# Reshaping a minibinder against NuoE

The target is the bacterial NADH-quinone oxidoreductase subunit NuoE: MDIETINRILEKFPDEPGNLMGILHEVQNHFRYLPEEELRYISKKRGVPITQIYSIATFYNRFSLKPKGKHLICVCMGTGCHVKGADKVLEEIERELDIGVGETTDDLRFTLEEVGCLGACSLAPAVCIDEEIHGPVGPKEVGKLLEKYQ

The starting binder has 70 residues: GLSFEEEMFALMQRLDIMLDAFDKGDMKKFEKLREEFYKNGVRIYKRHASEKELEEFIRRFEKLMKNLLN

Predicted starting complex, target first:
């Protein structure tokens, strides 16, 4: 838990109803999600029930309770890409990053997702990182591709 | 006019105040804020969003109220 960062954020906002939104917004911006330990600390410091914090966090679609990586990797799993080995590309990404689909690397660098069709079947196998489409991408090229996204 | 993002941030601040009133047992304040939150949310979504997004907002609001009053 990064208590120093949370205390800096709390100093910006008077202890008044309505300021919890600003606090959560700053936490989301810094951590890229709302970490449980930090939310519990805020709950304790501000005397706000943890259930109230989670009600706000789950209602507002801009907040995330799960970590997101700096870069979003999407592997095209459409029929054209699948026939050309998209599953092997996905497996290599999982191996390189030591994560599964729907997960984020420990250093918060990448989040891995799969999608149906990216609309780039002529580039199969296609991998999209931060809305940049890469293809054809084979398993041997995965490491080099990922190095471009620090 | 305010952007959708600016209006939504303000709306979520009112949700925060509404939930605080509920937690403190101030049911008169809670009911007033609940009515205002719903009316403002519908207005914002009608102005800036699709009918589908408005229906989802209403569904989330109804679920939130059901959970609070349970």
């Amino acid at each position: 838990m990064d208590i120093e960062t949370i205390n800096r954020i709390l100093e910006k906002f008077p202890d008044e109803p309505g300021n919890l939104m600003g606090i959560l917004h700053e936490v989301q911006n810094h951590f890229r999600y709302l970490p449980e330990e930090e939310l519990r600390y805020i709950s304790k410091k501000r005397g706000v029930p943890i259930t109230q914090i989670y009600s706000i966090a789950t209602f507002y679609n801009r907040f995330s309770l799960k970590p997101k990586g700096k870069h979003l990797i999407c592997v095209c799993m459409g029929t054209g890409c699948h026939v050309k080995g998209a599953d092997k590309v996905l497996e290599e990404i999982e191996r390189e990053l030591d994560i599964g689909v729907g997960e984020t690397t420990d250093d918060l660098r990448f989040t891995l997702e799969e999608v149906g069709c990216l609309g780039a079947c002529s580039l199969a196998p296609a991998v999209c990182i931060d809305e940049e489409i890469h293809g054809p991408v084979g398993p041997k090229e995965v490491g080099k591709l990922l190095e471009k996204y620090q | 006019g305010l952007s959708f993002e600016e209006e939504m941030f303000a709306l979520m601040q009112r949700l925060d105040i509404m939930l605080d009133a509920f937690d403190k047992g101030d049911m008169k304040k809670f009911e007033k804020l609940r009515e205002e939150f719903y009316k403002n949310g519908v207005r914002i979504y009608k102005r800036h969003a699709s009918e589908k997004e408005l229906e989802e907002f209403i569904r989330r609001f109804e679920k939130l109220m059901k959970n609070l009053l349970n």

All structures and binding outcomes here are computed predictions, and none was measured.

The site combines a target loop (P17, G18) with helical target residues, including M21, H25, Q52, I56 and F59. Target P49, Y60 and R62 lie in neighbouring loops. The binder lays helix 1 across this surface, while helices 2 and 3 meet target F59.

Below, residues belong to the binder unless marked as the target's. Each trial alters the baseline, meaning the best design so far, and only an improvement is carried forward.

## 1. D16H/L19S

In helix 1, D16 hydrogen-bonds to target Q52 and the backbone of target G18 and L20. L19 touches target Q52 and I56. Is predicted binding worse or better with D16H/L19S?

Result: Far worse. The variant has no reliable placement on the target. Histidine probably cannot replace the compact carboxylate, and serine removes nonpolar surface, but their effects cannot be separated.

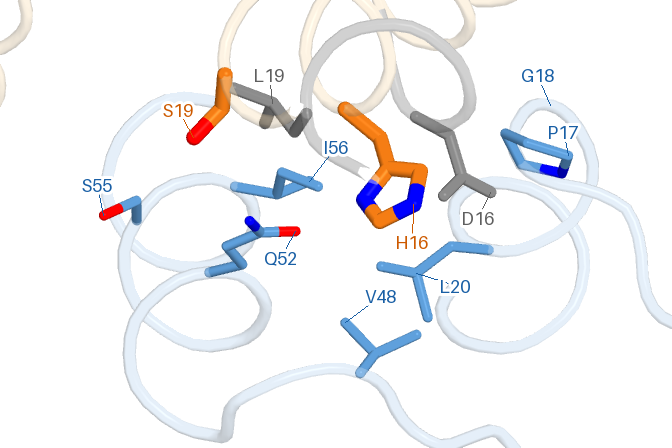
D16H/L19S near target G18, L20, Q52 and I56, with old side chains gray, new ones orange and target residues blue. In every panel, a dashed line is a polar contact in that particular model; the description keeps to bonds found in a majority of the models.

## 2. F9Q

F9, early in helix 1, rests against target M21 and H25. Judge the F9Q variant: does predicted binding drop?

Result: Yes, it drops. The bound arrangement becomes uncertain. Flexible, polar glutamine is probably a poor substitute for a broad ring lying against methionine and histidine.

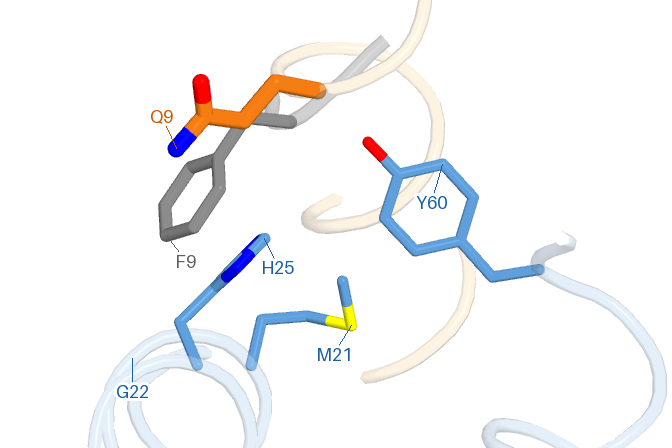
F9Q beside target M21, H25 and Y60.

## 3. L15M/D23E

On helix 1, L15 touches target I56 and F59, and D23 meets target P49. What would you expect from L15M/D23E?

Result: Expect stronger binding, and this becomes the baseline. M15 keeps leucine's partners and adds target S55, while E23 stays against target P49. Unbranched methionine may fit the target helix better, although either substitution could supply the gain.

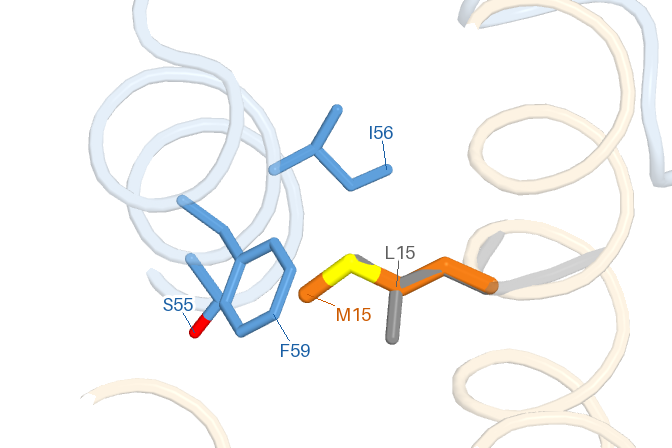
L15M beside target S55, I56 and F59.

## 4. I17N/D20Y

I17 lies against the target loop at P17 and G18, and D20, a turn further along helix 1, also touches target P17. How does I17N/D20Y stack up against the baseline on predicted binding?

Result: Far behind it. No dependable complex emerges. Asparagine may cover the loop poorly, or the bulky tyrosine may crowd it.

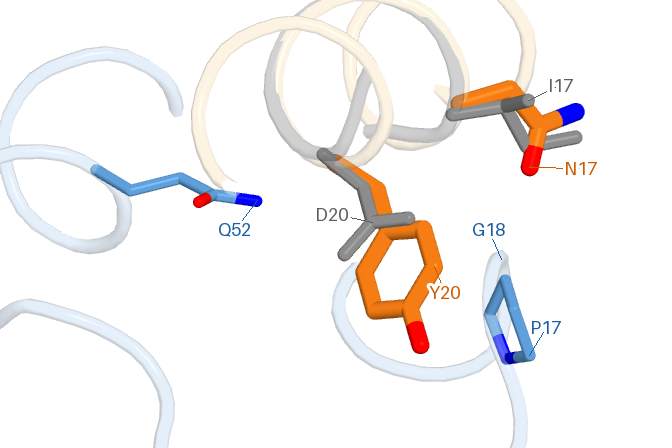
I17N/D20Y with target P17, G18 and Q52.

## 5. D20T

D20T replaces the charged aspartate beside target P17 with a small, neutral side chain. Should this variant bind worse than the baseline?

Result: No, it is predicted to bind better, and it is kept. T20 still touches target P17 and adds a hydrogen bond to target Q52. The D16 backbone also bonds to that glutamine, while L19 loses target I56. Threonine plausibly suits this mixed surface, offering a methyl group to proline and a hydroxyl to glutamine.

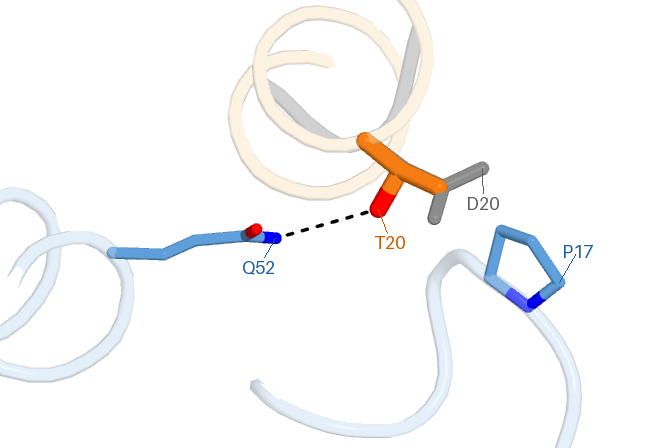
D20T with target P17 and Q52.

## 6. F9R/L64Y

F9 covers target M21 and H25, whereas L64 in helix 3 only grazes target S55. Is predicted binding worse or better with F9R/L64Y?

Result: Much worse. The binder cannot be placed with confidence. As with F9Q, a polar replacement for the ring is a likely cause, though the larger residue at 64 may contribute.

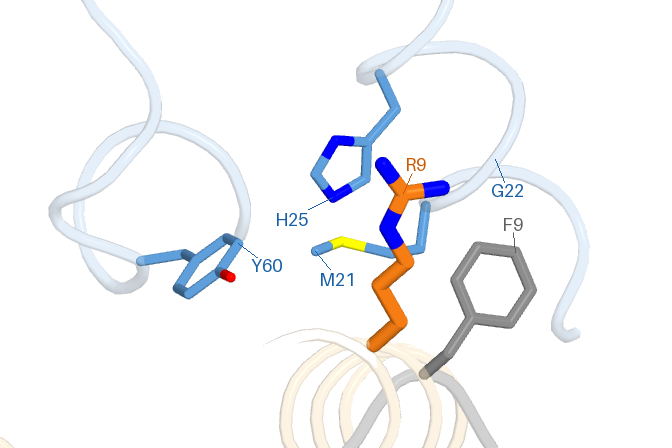
F9R near target M21, H25 and Y60.

## 7. E35D

E35 sits in helix 2 and makes no lasting contact with the target. Judge the E35D variant: does predicted binding drop?

Result: No, it holds about steady, and the baseline keeps E35. D35 has no regular target partner either, so shortening the side chain while preserving its charge probably matters little.

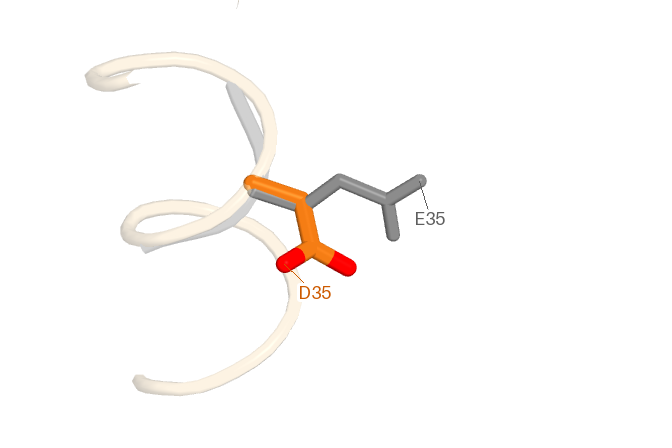
E35D, with no target residue close enough to draw.

## 8. Q13L

Q13, midway along helix 1, leans on target M21. What would you expect if Q13L were applied?

Result: Expect much weaker binding. L13 keeps target M21 and even adds target G18, so the contacts do not explain the loss. Perhaps a polar amide is better tolerated beside the loop's backbone.

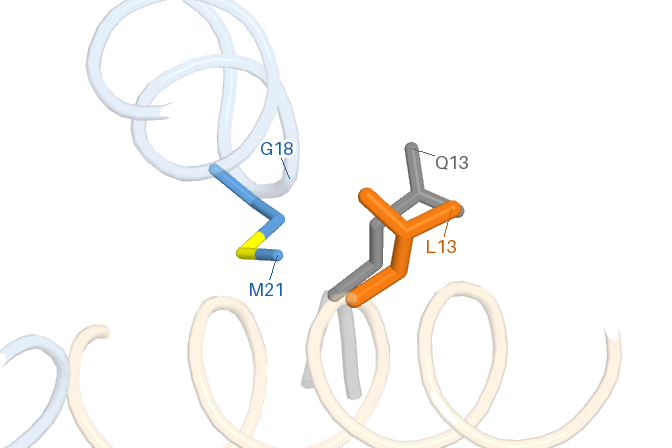
Q13L beside target G18 and M21.

## 9. Q13I/I17R

Q13 meets target M21, and I17 covers target P17 and G18. How does Q13I/I17R compare with the baseline on predicted binding?

Result: Behind it. I13 retains target M21, while R17 touches target P17 but loses G18. Poorer coverage of the loop or lost polarity at 13 could be responsible.

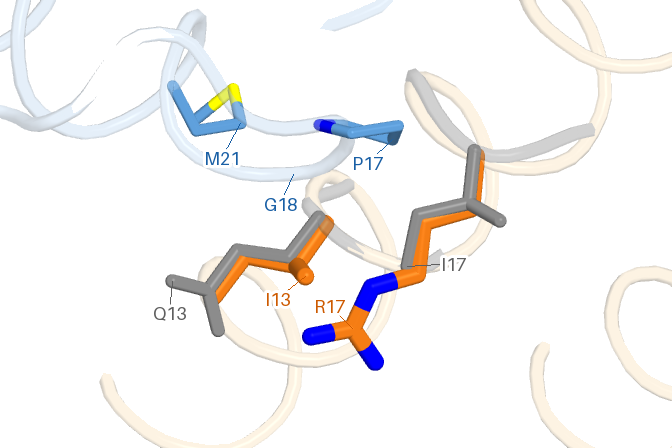
Q13I/I17R with target P17, G18 and M21.

## 10. M15I

M15 spans target S55, I56 and F59. Should the M15I variant bind worse than the baseline?

Result: Yes, it is predicted to bind far worse. I15 trades target S55 for target M21. Elsewhere, M12 loses target I56, Q13 loses target M21, and D16 loses a hydrogen bond to target Q52. New contacts from L19 to target I56 and F61 to target F59 apparently do not compensate. Branching near the backbone may shift how the helix sits.

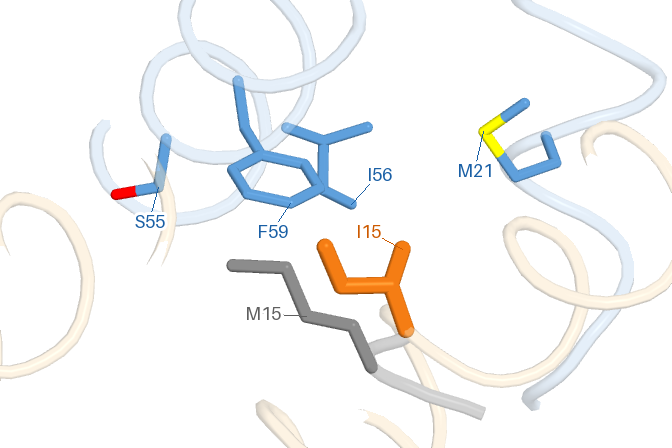
M15I among target M21, S55, I56 and F59.

## 11. E23N/R59K

E23, at the end of helix 1, touches target P49. Binder R59, in helix 3, has no consistent target partner. Is predicted binding worse or better with E23N/R59K?

Result: Better, and both substitutions enter the baseline. N23 keeps target P49 and adds a hydrogen bond to target Q52, while K59 remains unengaged. The new bond is a plausible explanation, though neither substitution is tested alone.

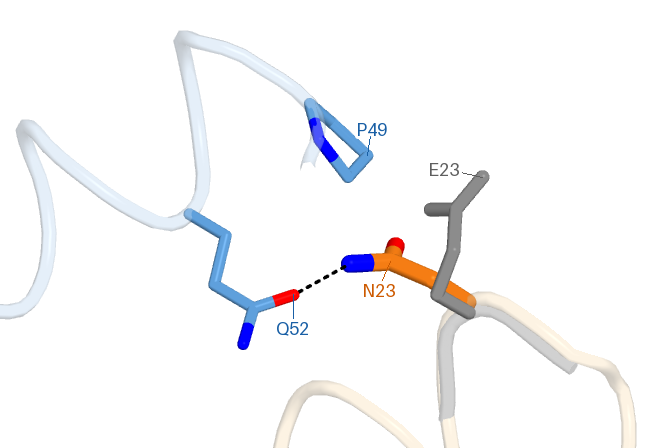
E23N beside target P49 and Q52.

## 12. F9D/D16E

F9 lies on target M21 and H25. D16 now hydrogen-bonds to the backbone of target G18, N19 and L20, as well as to target Q52. Judge F9D/D16E: does predicted binding drop?

Result: Yes, it drops steeply. D9 hydrogen-bonds to target H25 and Y60, and M8 gains contact with that tyrosine. E16 keeps the loop bonds but loses its side-chain bond to target Q52. I17 and T20 both leave the target loop. The longer acid may push the helix away, and polar bonds may not repay the loss of the ring.

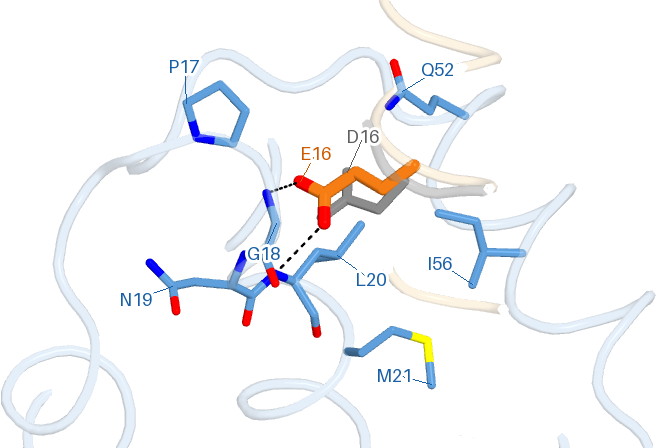
D16E near target G18, N19, L20 and Q52.

## 13. F9I/R60E

F9 contacts target M21 and H25. R60, in helix 3, rests on target F59 and hydrogen-bonds to its backbone. What would you expect from F9I/R60E?

Result: Expect far weaker binding. No trustworthy bound structure results. Isoleucine lacks the flat aromatic face, and glutamate cannot donate a hydrogen bond to a backbone carbonyl as arginine can. Either loss could matter.

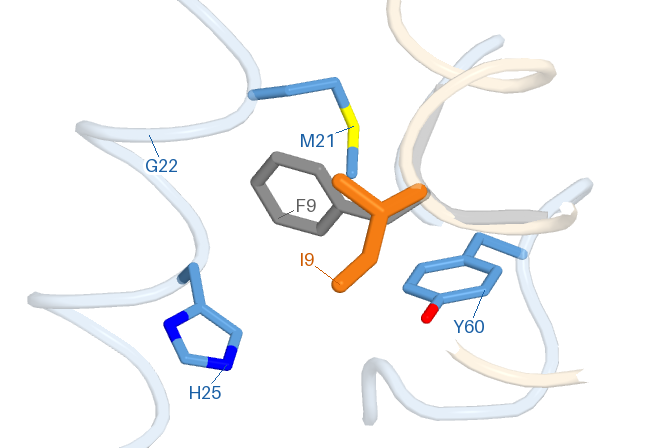
F9I laid onto the earlier design's pose, near target M21, H25 and Y60.

## 14. I17Y

I17 presents an aliphatic side chain to target P17 and G18. How does I17Y stack up against the baseline on predicted binding?

Result: Behind it. Y17 keeps both partners, but D16 no longer nestles against target L20. The larger ring may disturb the fit of its neighbour.

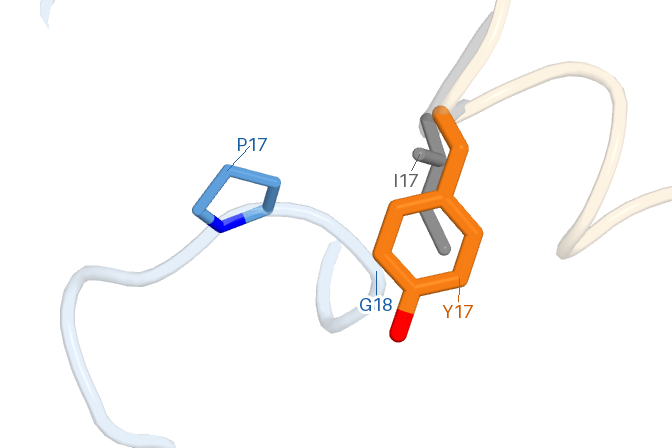
I17Y beside target P17 and G18.

## 15. F9I/L19S

F9 sits against target M21 and H25, while L19 now touches only target Q52. Should F9I/L19S bind worse than the baseline?

Result: Yes, predicted binding is far worse. The binder's position is unresolved. Both substitutions reduce nonpolar surface along helix 1, which may loosen it. Each appears in an earlier losing pair, but neither is tried alone.

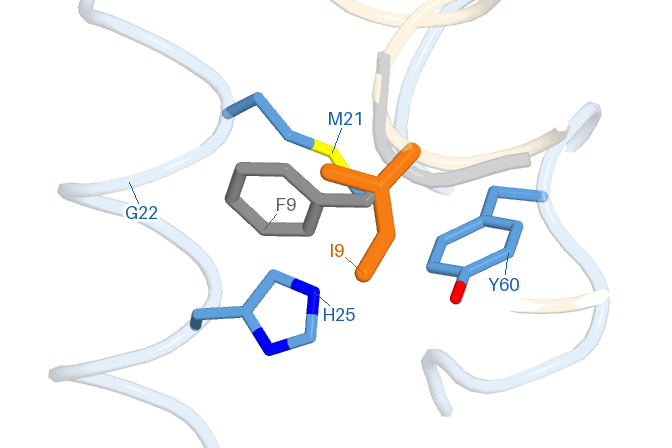
F9I with target M21, G22, H25 and Y60.

## 16. E5R/D16N

E5, near the start of helix 1, forms a salt bridge with target R62. D16 bonds to target Q52 and the target backbone from G18 to L20. Is predicted binding worse or better with E5R/D16N?

Result: Far worse. R5 puts a positive charge beside target R62. N16 keeps target Q52 but exchanges the other hydrogen bonds for one to the backbone of target P17. Q13 gains a bond to the backbone of target G18, and I17 leaves the loop. Charge repulsion and the lost carboxylate at 16 may both contribute.

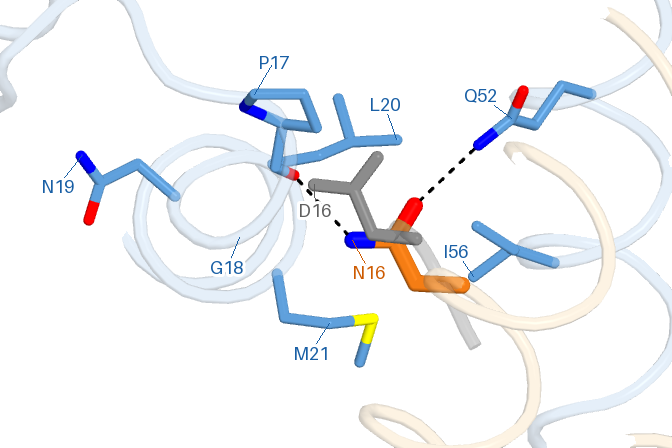
D16N near target P17, G18, N19, L20 and Q52.

## 17. M15V

M15 reaches across target S55, I56 and F59. Judge the M15V variant: does predicted binding drop?

Result: Yes, it drops sharply. V15 retains only target I56. Valine seems too short to span this patch and, like isoleucine, branches close to the backbone.

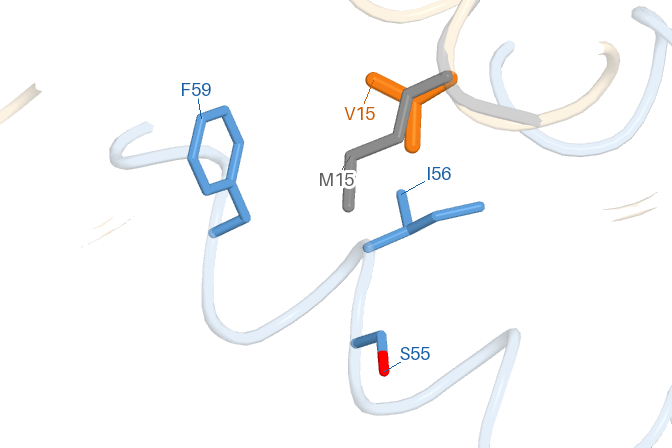
M15V beside target S55, I56 and F59.

## What does this target want from a binder?

The best design comes from trial 11. It carries L15M/D20T/D23N/R59K and is predicted to bind far better than the start, with a confidently modelled interface.

Its sequence is: GLSFEEEMFALMQRMDIMLTAFNKGDMKKFEKLREEFYKNGVRIYKRHASEKELEEFIKRFEKLMKNLLN

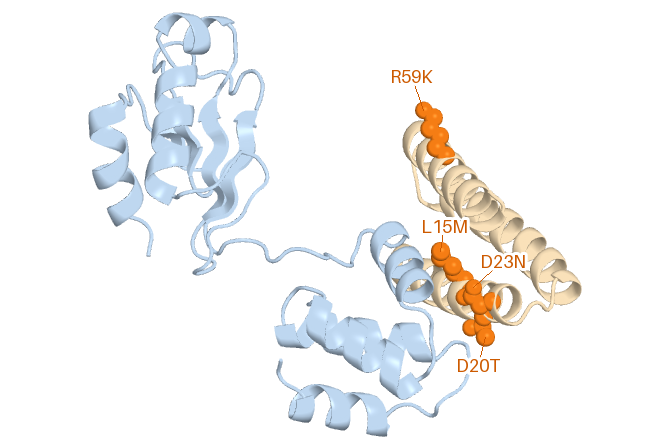
The final complex, with the target pale blue, the binder pale orange and side chains that differ from the start as orange spheres.

The predictions favor a helix with a well-fitted nonpolar face: aromatic F9 against target M21 and H25, M12 among target M21, I56, F59 and Y60, and long, unbranched M15 across target S55, I56 and F59. From the other helices, F37, F57, R60 and L64 surround target F59.

They also favor precise polar partners. Aspartate at 16 meets the target backbone at G18 to L20, where a helix begins and free amide groups typically welcome a carboxylate. Small, neutral T20 and N23 hydrogen-bond to target Q52, and E5 pairs with target R62. Polar Q13 and aliphatic I17 are best retained.

The predictions disfavor losing the ring at 9, isoleucine or valine at 15, leucine at 13 and tyrosine at 17. Replacing D16, shrinking L19 or reversing the charge at 5 or 60 also looks risky, though that evidence comes only from paired substitutions.